# Nanobody substitutions against a DUF177 domain-containing protein

Target, a DUF177 domain-containing protein: MLKILVKGIKDGEYDIDISSPVSEIEGFFPEFFGDVRFRGKLRILGKRYTVEGIAECEAHLICDLSLEEYTETISVQISSSFYANNELYFSLKGISEELRETPEHIIHEDDKYIDISEDVRQELAIHLPMKRIAPHYRGKSFEDIYPQFSAERPKNAKNKEIDERWSALKKLKNKN

Starting nanobody binder, numbered sequentially along its chain: EVQLVESGGGLVQAGGSLRLSCVASGITSSILDAAWYRQPPGNERDWVATISENYTYYADSVKGRFTVSRDNAKNTLYLQMNSLEPEDTATYYCWDADEDIWGQGTLVTVSS

Predicted starting complex, target first:
Amino acid sequence: MLKILVKGIKDGEYDIDISSPVSEIEGFFPEFFGDVRFRGKLRILGKRYTVEGIAECEAHLICDLSLEEYTETISVQISSSFYANNELYFSLKGISEELRETPEHIIHEDDKYIDISEDVRQELAIHLPMKRIAPHYRGKSFEDIYPQFSAERPKNAKNKEIDERWSALKKLKNKN
Amino acid sequence: EVQLVESGGGLVQAGGSLRLSCVASGITSSILDAAWYRQPPGNERDWVATISENYTYYADSVKGRFTVSRDNAKNTLYLQMNSLEPEDTATYYCWDADEDIWGQGTLVTVSS
């Protein structure tokens, strides 16, 4: 959990460097692994708390071109706002999360912690790359990586590769 | 039952140093999230420093002079107080966030 202990702390600006195993945060996408780390600032002004900084987490990805596995660090900007107000807190209690689309989190005035875990999880999820290219293939075309599919490739190169794949699969299936 | 016991208080001259300890008893796991507070004579309890697993905060009045630390093997929190001033005179309390409990306090007196 990416929680920040705030009880009793006076107005001001504070440096934050926290981490959590992704397994402790519900709903993290399976590509993410290890720890998620947040580094930034907490600002306290009266009953308002703002958290701004960078969250980072490693992800296991599969290259769209080569189908190899690789890892990449996903880094995202976080801007989370909290307002401690008991009246608002209890008036919103029992309302479904789909109906509580507000730009800031409403918390209880006696809460010891603020929690940025969900904001970090959501931001990391939407920043997973849609086009996934392993680092050493970046800037290369499909034909640069697989010359056997170029217009000048040998006439049997494609069929040989397919046959070899089917042969290997058949061996695994029959291995029992 | 978890209990907190502060120690290390005493009389010190201005510019001196003290190290406070807060020992947790009746706990099977480490103190993870905790804070130091102080109550000057005749005044309200005031926040001094917070320690968590990965971060520390300090009140502006003590920043650069006080350092909070933890020894998990001994279930002990420390407050190293350097360059003490007469305004630092107070009863110092540790607070455990998980159990929401306070120690009984240790008196620090800084003479001019």
């Amino acid at each position: 959990m990416l929680k920040i202990l705030v009880k009793g702390i006076k107005d001001g600006e504070y440096d934050i460097d926290i981490s959590s195993p992704v397994s402790e945060i519900e709903g993290f996408f399976p590509e993410f692994f290890g720890d998620v780390r947040f580094r930034g600032k907490l600002r306290i002004l009266g009953k308002r708390y703002t958290v701004e900084g960078i969250a980072e987490c490693e992800a296991h990805l599969i290259c769209d071109l080569s189908l190899e596995e690789y890892t990449e660090t996903i880094s995202v900007q976080i801007s989370s706002s909290f307002y401690a107000n008991n009246e608002l807190y209890f008036s919103l209690k029992g309302i479904s999360e789909e109906l509580r689309e507000t730009p800031e989190h409403i918390i209880h005035e006696d809460d010891k912690y603020i929690d940025i875990s969900e904001d970090v999880r959501q931001e990391l999820a939407i920043h997973l790359p849609m086009k996934r290219i392993a680092p050493h293939y970046r800037g290369k075309s499909f034909e640069d990586i697989y010359p056997q599919f170029s217009a000048e490739r040998p006439k049997n190169a494609k069929n040989k590769e397919i046959d070899e794949r089917w042969s290997a699969l058949k061996k695994l299936k029959n291995k029992n | 039952e978890v209990q907190l016991v502060e120690s290390g208080g005493g009389l010190v001259q201005a510019g001196g140093s003290l190290r406070l300890s807060c020992v947790a008893s009746g706990i099977t796991s480490s103190i993870l999230d905790a804070a130091w507070y102080r109550q000057p004579p005749g005044n309200e309890r005031d926040w001094v420093a917070t320690i968590s697993e990965n971060y520390t905060y300090y009140a502006d009045s003590v920043k650069g002079r006080f350092t909070v630390s933890r020894d998990n093997a001994k279930n002990t929190l420390y407050l190293q107080m350097n360059s003490l001033e007469p305004e630092d005179t107070a009863t110092y309390y540790c607070w455990d966030a998980d159990e929401d409990i306070w120690g009984q306090g240790t008196l620090v007196t800084v003479s001019s």

All structures and outcomes here are computed predictions, not laboratory measurements.

## 1. D33->I

Does D33->I in CDR1 leave the binder's predicted affinity intact?

Result: No, predicted affinity drops sharply. Binder D33 lies against target Y113 and hydrogen-bonds to it, whereas the variant cannot be placed on the target with confidence. An isoleucine side chain cannot form that bond, which is a likely cause. The starting design remains the parent sequence.

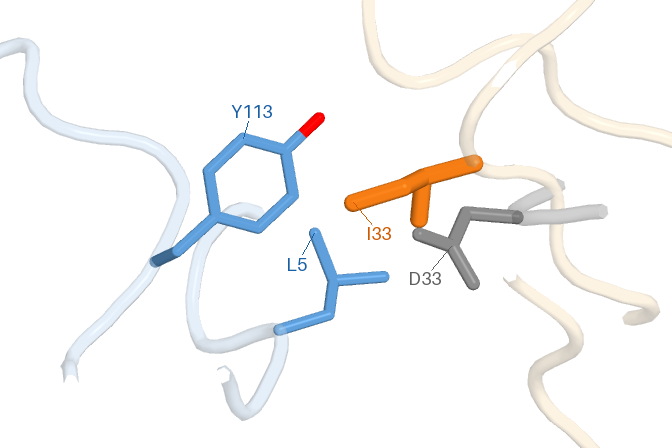
D33->I is shown near target L5 and Y113, with the old side chain gray, the new one orange and target residues blue. In every panel, a dashed line is a polar contact in that particular model; only those that persist from model to model count as bonds in the text.

## 2. S52->Q

Is predicted binding to the target diminished in the S52->Q variant?

Result: No; it is predicted to be enhanced. Binder S52, in CDR2, has no consistent contact, while glutamine hydrogen-bonds to the backbone of target K3 and L5 and rests against I4 and L5. Its longer side chain apparently carries an amide to a strand that serine cannot reach. The gain comes even though binder Y55 loses its contact with target I4 and its bond to the L5 backbone. This variant becomes the parent sequence.

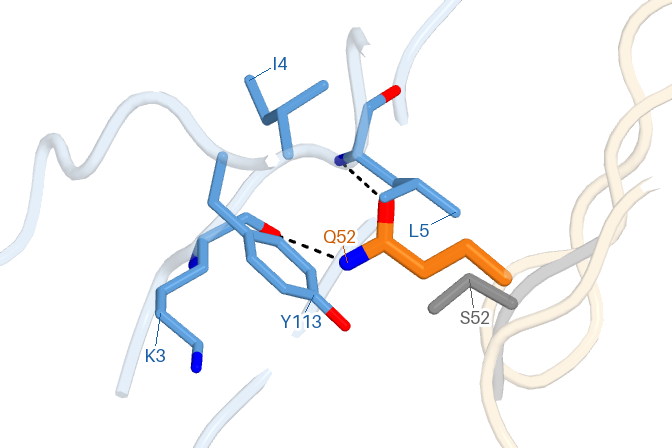
S52->Q is shown with target K3, I4, L5 and Y113.

## 3. A97->W

Would the A97->W variant be preferred over the parent sequence for engaging the target?

Result: No, the parent sequence is predicted to bind far better. Binder A97, in CDR3, sits against target L5, and its backbone hydrogen-bonds to target K112. With tryptophan, no reliable binding arrangement emerges, suggesting that this spot has no room for a large ring.

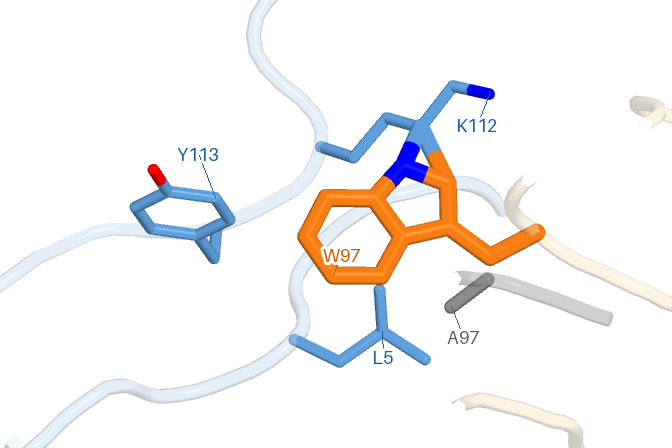
A97->W is shown with target L5, K112 and Y113.

## 4. Q52->V

Does Q52->V leave the binder's predicted affinity intact?

Result: No, computed affinity falls steeply. Valine still touches target L5, but gives up glutamine's contact with I4 and its bonds to the K3 and L5 backbone. A short nonpolar side chain seems a poor replacement for an amide along this strand.

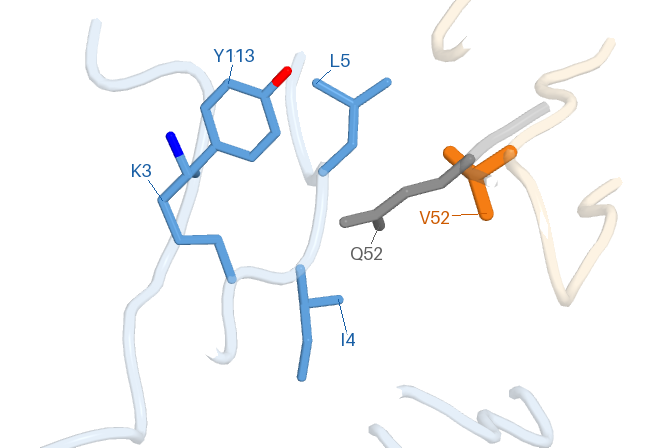
Q52->V is shown with target K3, I4, L5 and Y113.

## 5. Q52->T

Is predicted binding diminished in the Q52->T variant?

Result: Yes, modelled binding is greatly diminished. Threonine keeps none of glutamine's contacts with target K3, I4 and L5, and the binder shifts position. Binder T50 loses target I9 and binder Y57 loses target Y14, while binder Y37 meets target G8. Polarity without length appears insufficient here.

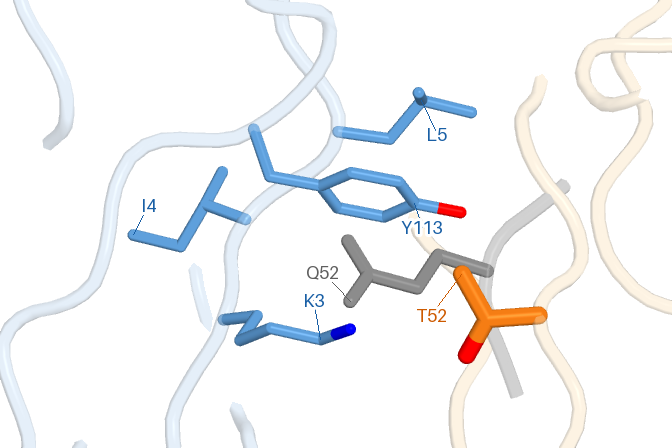
Q52->T is shown with target K3, I4, L5 and Y113.

## 6. E53->I

Would the E53->I variant be preferred over the parent sequence for engaging the target?

Result: No, the parent sequence is expected to bind better. Binder E53, in CDR2, only grazes target I18 and S19, and isoleucine finds no lasting contact. Elsewhere, binder Y37 comes against target G8. These small changes do not clearly explain the loss.

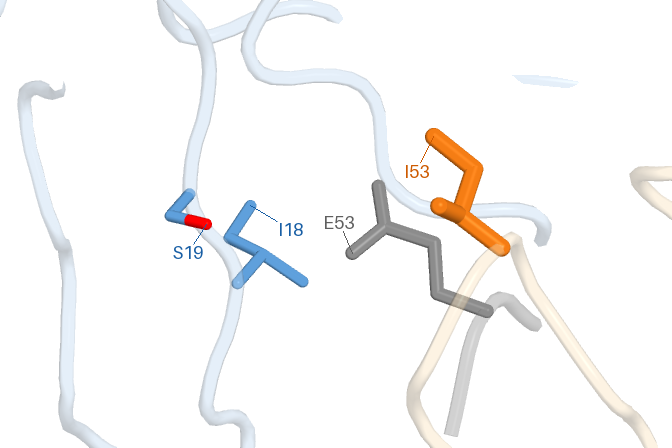
E53->I is shown with target I18 and S19.

## 7. Y57->L

Does Y57->L in CDR2 leave the binder's predicted affinity intact?

Result: Predicted affinity actually increases. Tyrosine lies against target I9, Y14 and I16, while leucine keeps only Y14, and binder Y37 gains a contact with target G8. The aromatic ring may crowd this hydrophobic patch, so that a smaller side chain lets the binder settle better. This variant, which also carries Q52, becomes the parent sequence.

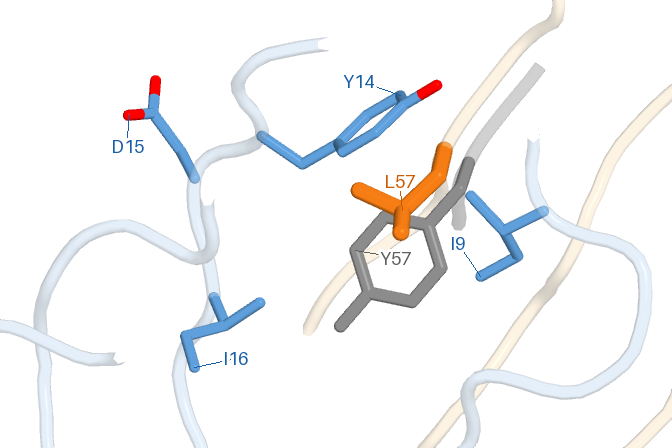
Y57->L is shown with target I9, Y14, D15 and I16.

## 8. L57->F

Is predicted binding diminished in the L57->F variant?

Result: Yes, it is predicted to weaken. Phenylalanine trades leucine's contact with target Y14 for contacts with I4, I9 and I16. Both aromatic residues fare worse than leucine, which points to ring bulk, more than tyrosine's hydroxyl, as the drawback.

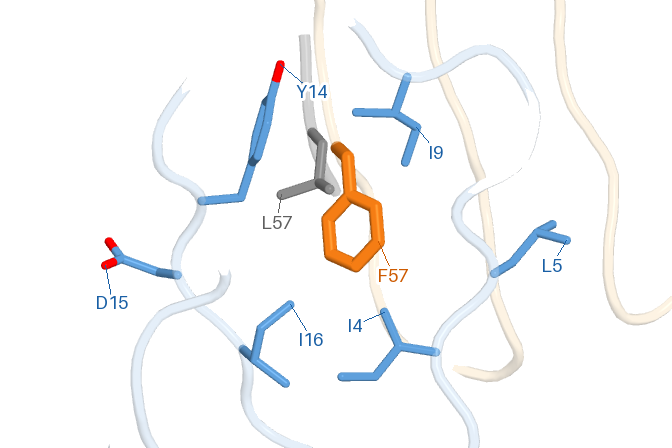
L57->F is shown with target I4, I9, Y14 and I16.

## 9. I31->M

Would the I31->M variant be preferred over the parent sequence for engaging the target?

Result: No; predicted binding is about the same. Neither side chain at this CDR1 position makes a steady contact with the target, which probably explains why the exchange matters so little. The parent sequence keeps I31.

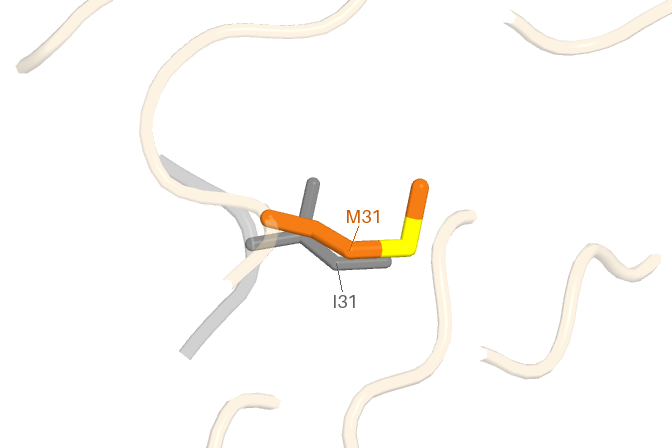
I31->M is shown with no target residue close enough to be drawn.

## 10. D33->E

Does D33->E leave the binder's predicted affinity intact?

Result: Yes, computed affinity is essentially intact. Like aspartate, glutamate rests against target Y113 and hydrogen-bonds to it, although binder Q52 loses its contact with target I4. Set beside the isoleucine variant, this suggests that the carboxylate matters more than the exact side-chain length. The parent sequence keeps D33.

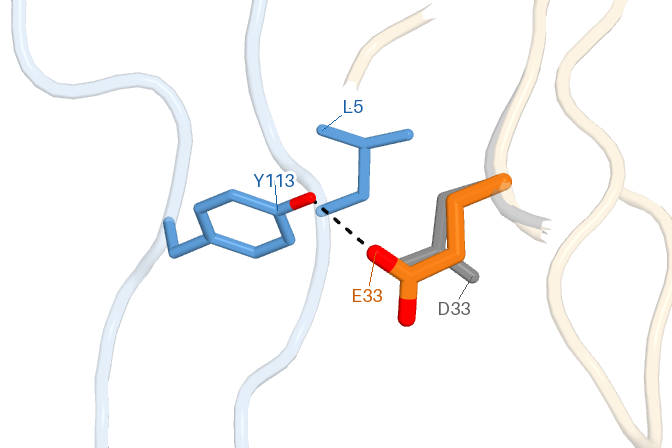
D33->E is shown with target L5 and Y113.

## 11. L57->A

Is predicted binding diminished in the L57->A variant?

Result: No; modelled binding is enhanced. Alanine keeps leucine's contact with target Y14, and the differences lie elsewhere. Binder E53 gains a hydrogen bond to target S19, and binder Y55 recovers its contact with target I4 and its bond to the L5 backbone. In exchange, binder Y37, Q52 and Y55 no longer rest on target G8, I4 and D17, respectively. Removing bulk plausibly lets CDR2 align better with the target's strands. This variant becomes the parent sequence.

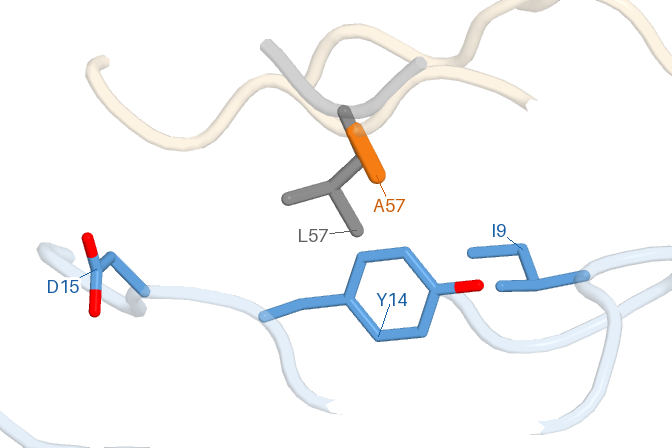
L57->A is shown with target I9, Y14 and D15.

## 12. T50->P

Would the T50->P variant be preferred over the parent sequence for engaging the target?

Result: No, the parent sequence is predicted to bind much better. Binder T50, in CDR2, touches target L5 and I9, while proline retains only L5. Proline also lacks a backbone NH and restricts the chain, so it may distort the binder locally.

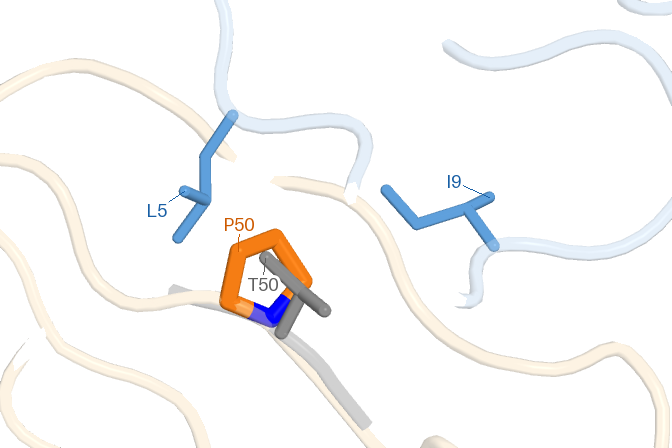
T50->P is shown with target L5 and I9.

## 13. Y58->D

Does Y58->D in CDR2 leave the binder's predicted affinity intact?

Result: Yes, predicted affinity is about unchanged. Tyrosine and aspartate each merely brush target Y14. The position seems peripheral enough to tolerate a large change in size and charge. The parent sequence keeps Y58.

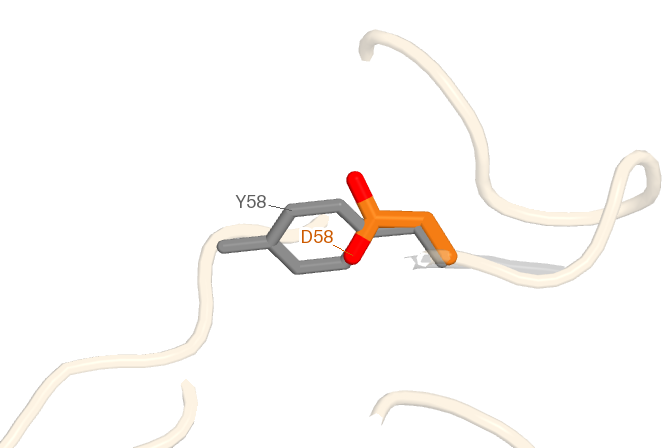
Y58->D is shown with no target residue close enough to be drawn.

## 14. N54->Q

Is predicted binding diminished in the N54->Q variant?

Result: No, it is computed to stay about the same. Both side chains at this CDR2 position lie against target D17. The substitution preserves the amide, and the extra length appears to be accommodated without benefit. The parent sequence keeps N54.

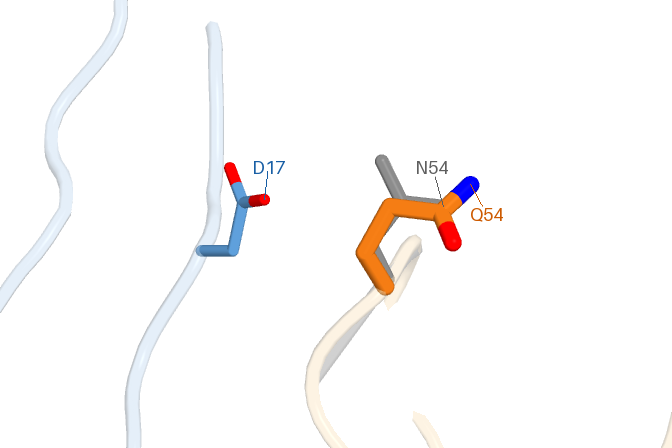
N54->Q is shown with target D17.

## 15. Q52->T with A57 in place

Would the Q52->T variant be preferred over the parent sequence now that the binder carries A57?

Result: No, the parent sequence is expected to bind far better. Threonine touches target L5 but lacks glutamine's bonds to the K3 and L5 backbone. Binder E53 also loses its contact with target I18 and its bonds to the S19 side chain and backbone, while binder N54 picks up target I18. Glutamine's reach seems to matter whether binder position 57 is large or small.

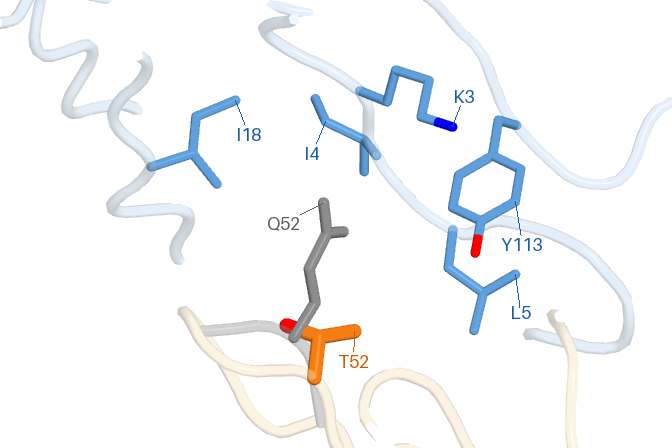
Q52->T is shown with target K3, I4, L5, I18 and Y113.

## What this target wants from a binder

The best design carries S52->Q/Y57->A. It is predicted to bind far better than the starting design, and its interface is modelled with confidence.

Final sequence: EVQLVESGGGLVQAGGSLRLSCVASGITSSILDAAWYRQPPGNERDWVATIQENYTAYADSVKGRFTVSRDNAKNTLYLQMNSLEPEDTATYYCWDADEDIWGQGTLVTVSS

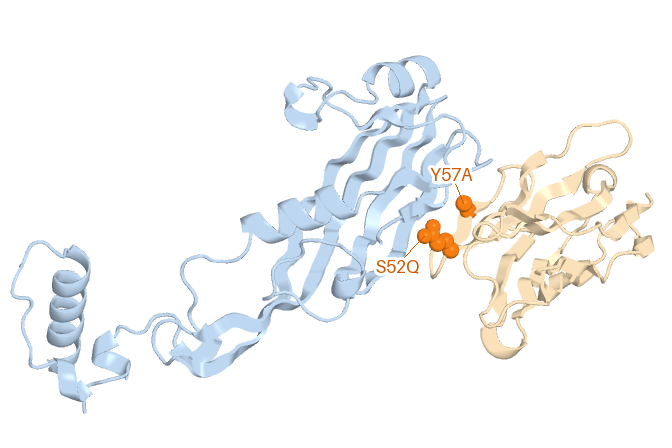
The final complex is shown with the target pale blue, the binder pale orange and the side chains changed by S52->Q/Y57->A as orange spheres.

The predictions favor a CDR2 that hydrogen-bonds to the target's strands without crowding them. Binder position 52 does best with glutamine, whose amide reaches the backbone of target K3 and L5. Binder position 57, beside target Y14, does best when small: alanine outperforms leucine, which outperforms tyrosine and phenylalanine even though the rings touch more of the target.

The predictions also favor an acidic residue at binder position 33 facing target Y113, threonine at binder position 50 against target L5 and I9, glutamate at binder position 53 near target S19, and a compact alanine at binder position 97. The last three preferences each rest on a single comparison.

Binder W47, Y55 and W95 supply aromatic surface, binder Y37 bonds to the backbone of target K7, and binder D46 forms a salt bridge with target K10, though no variant tests these positions. Binder positions 31, 54 and 58 tolerate the substitutions tried.

On the binder, the predictions argue against short side chains at 52, aromatic rings at 57, tryptophan at 97, proline at 50, and isoleucine in place of the acidic residue at 33 or 53.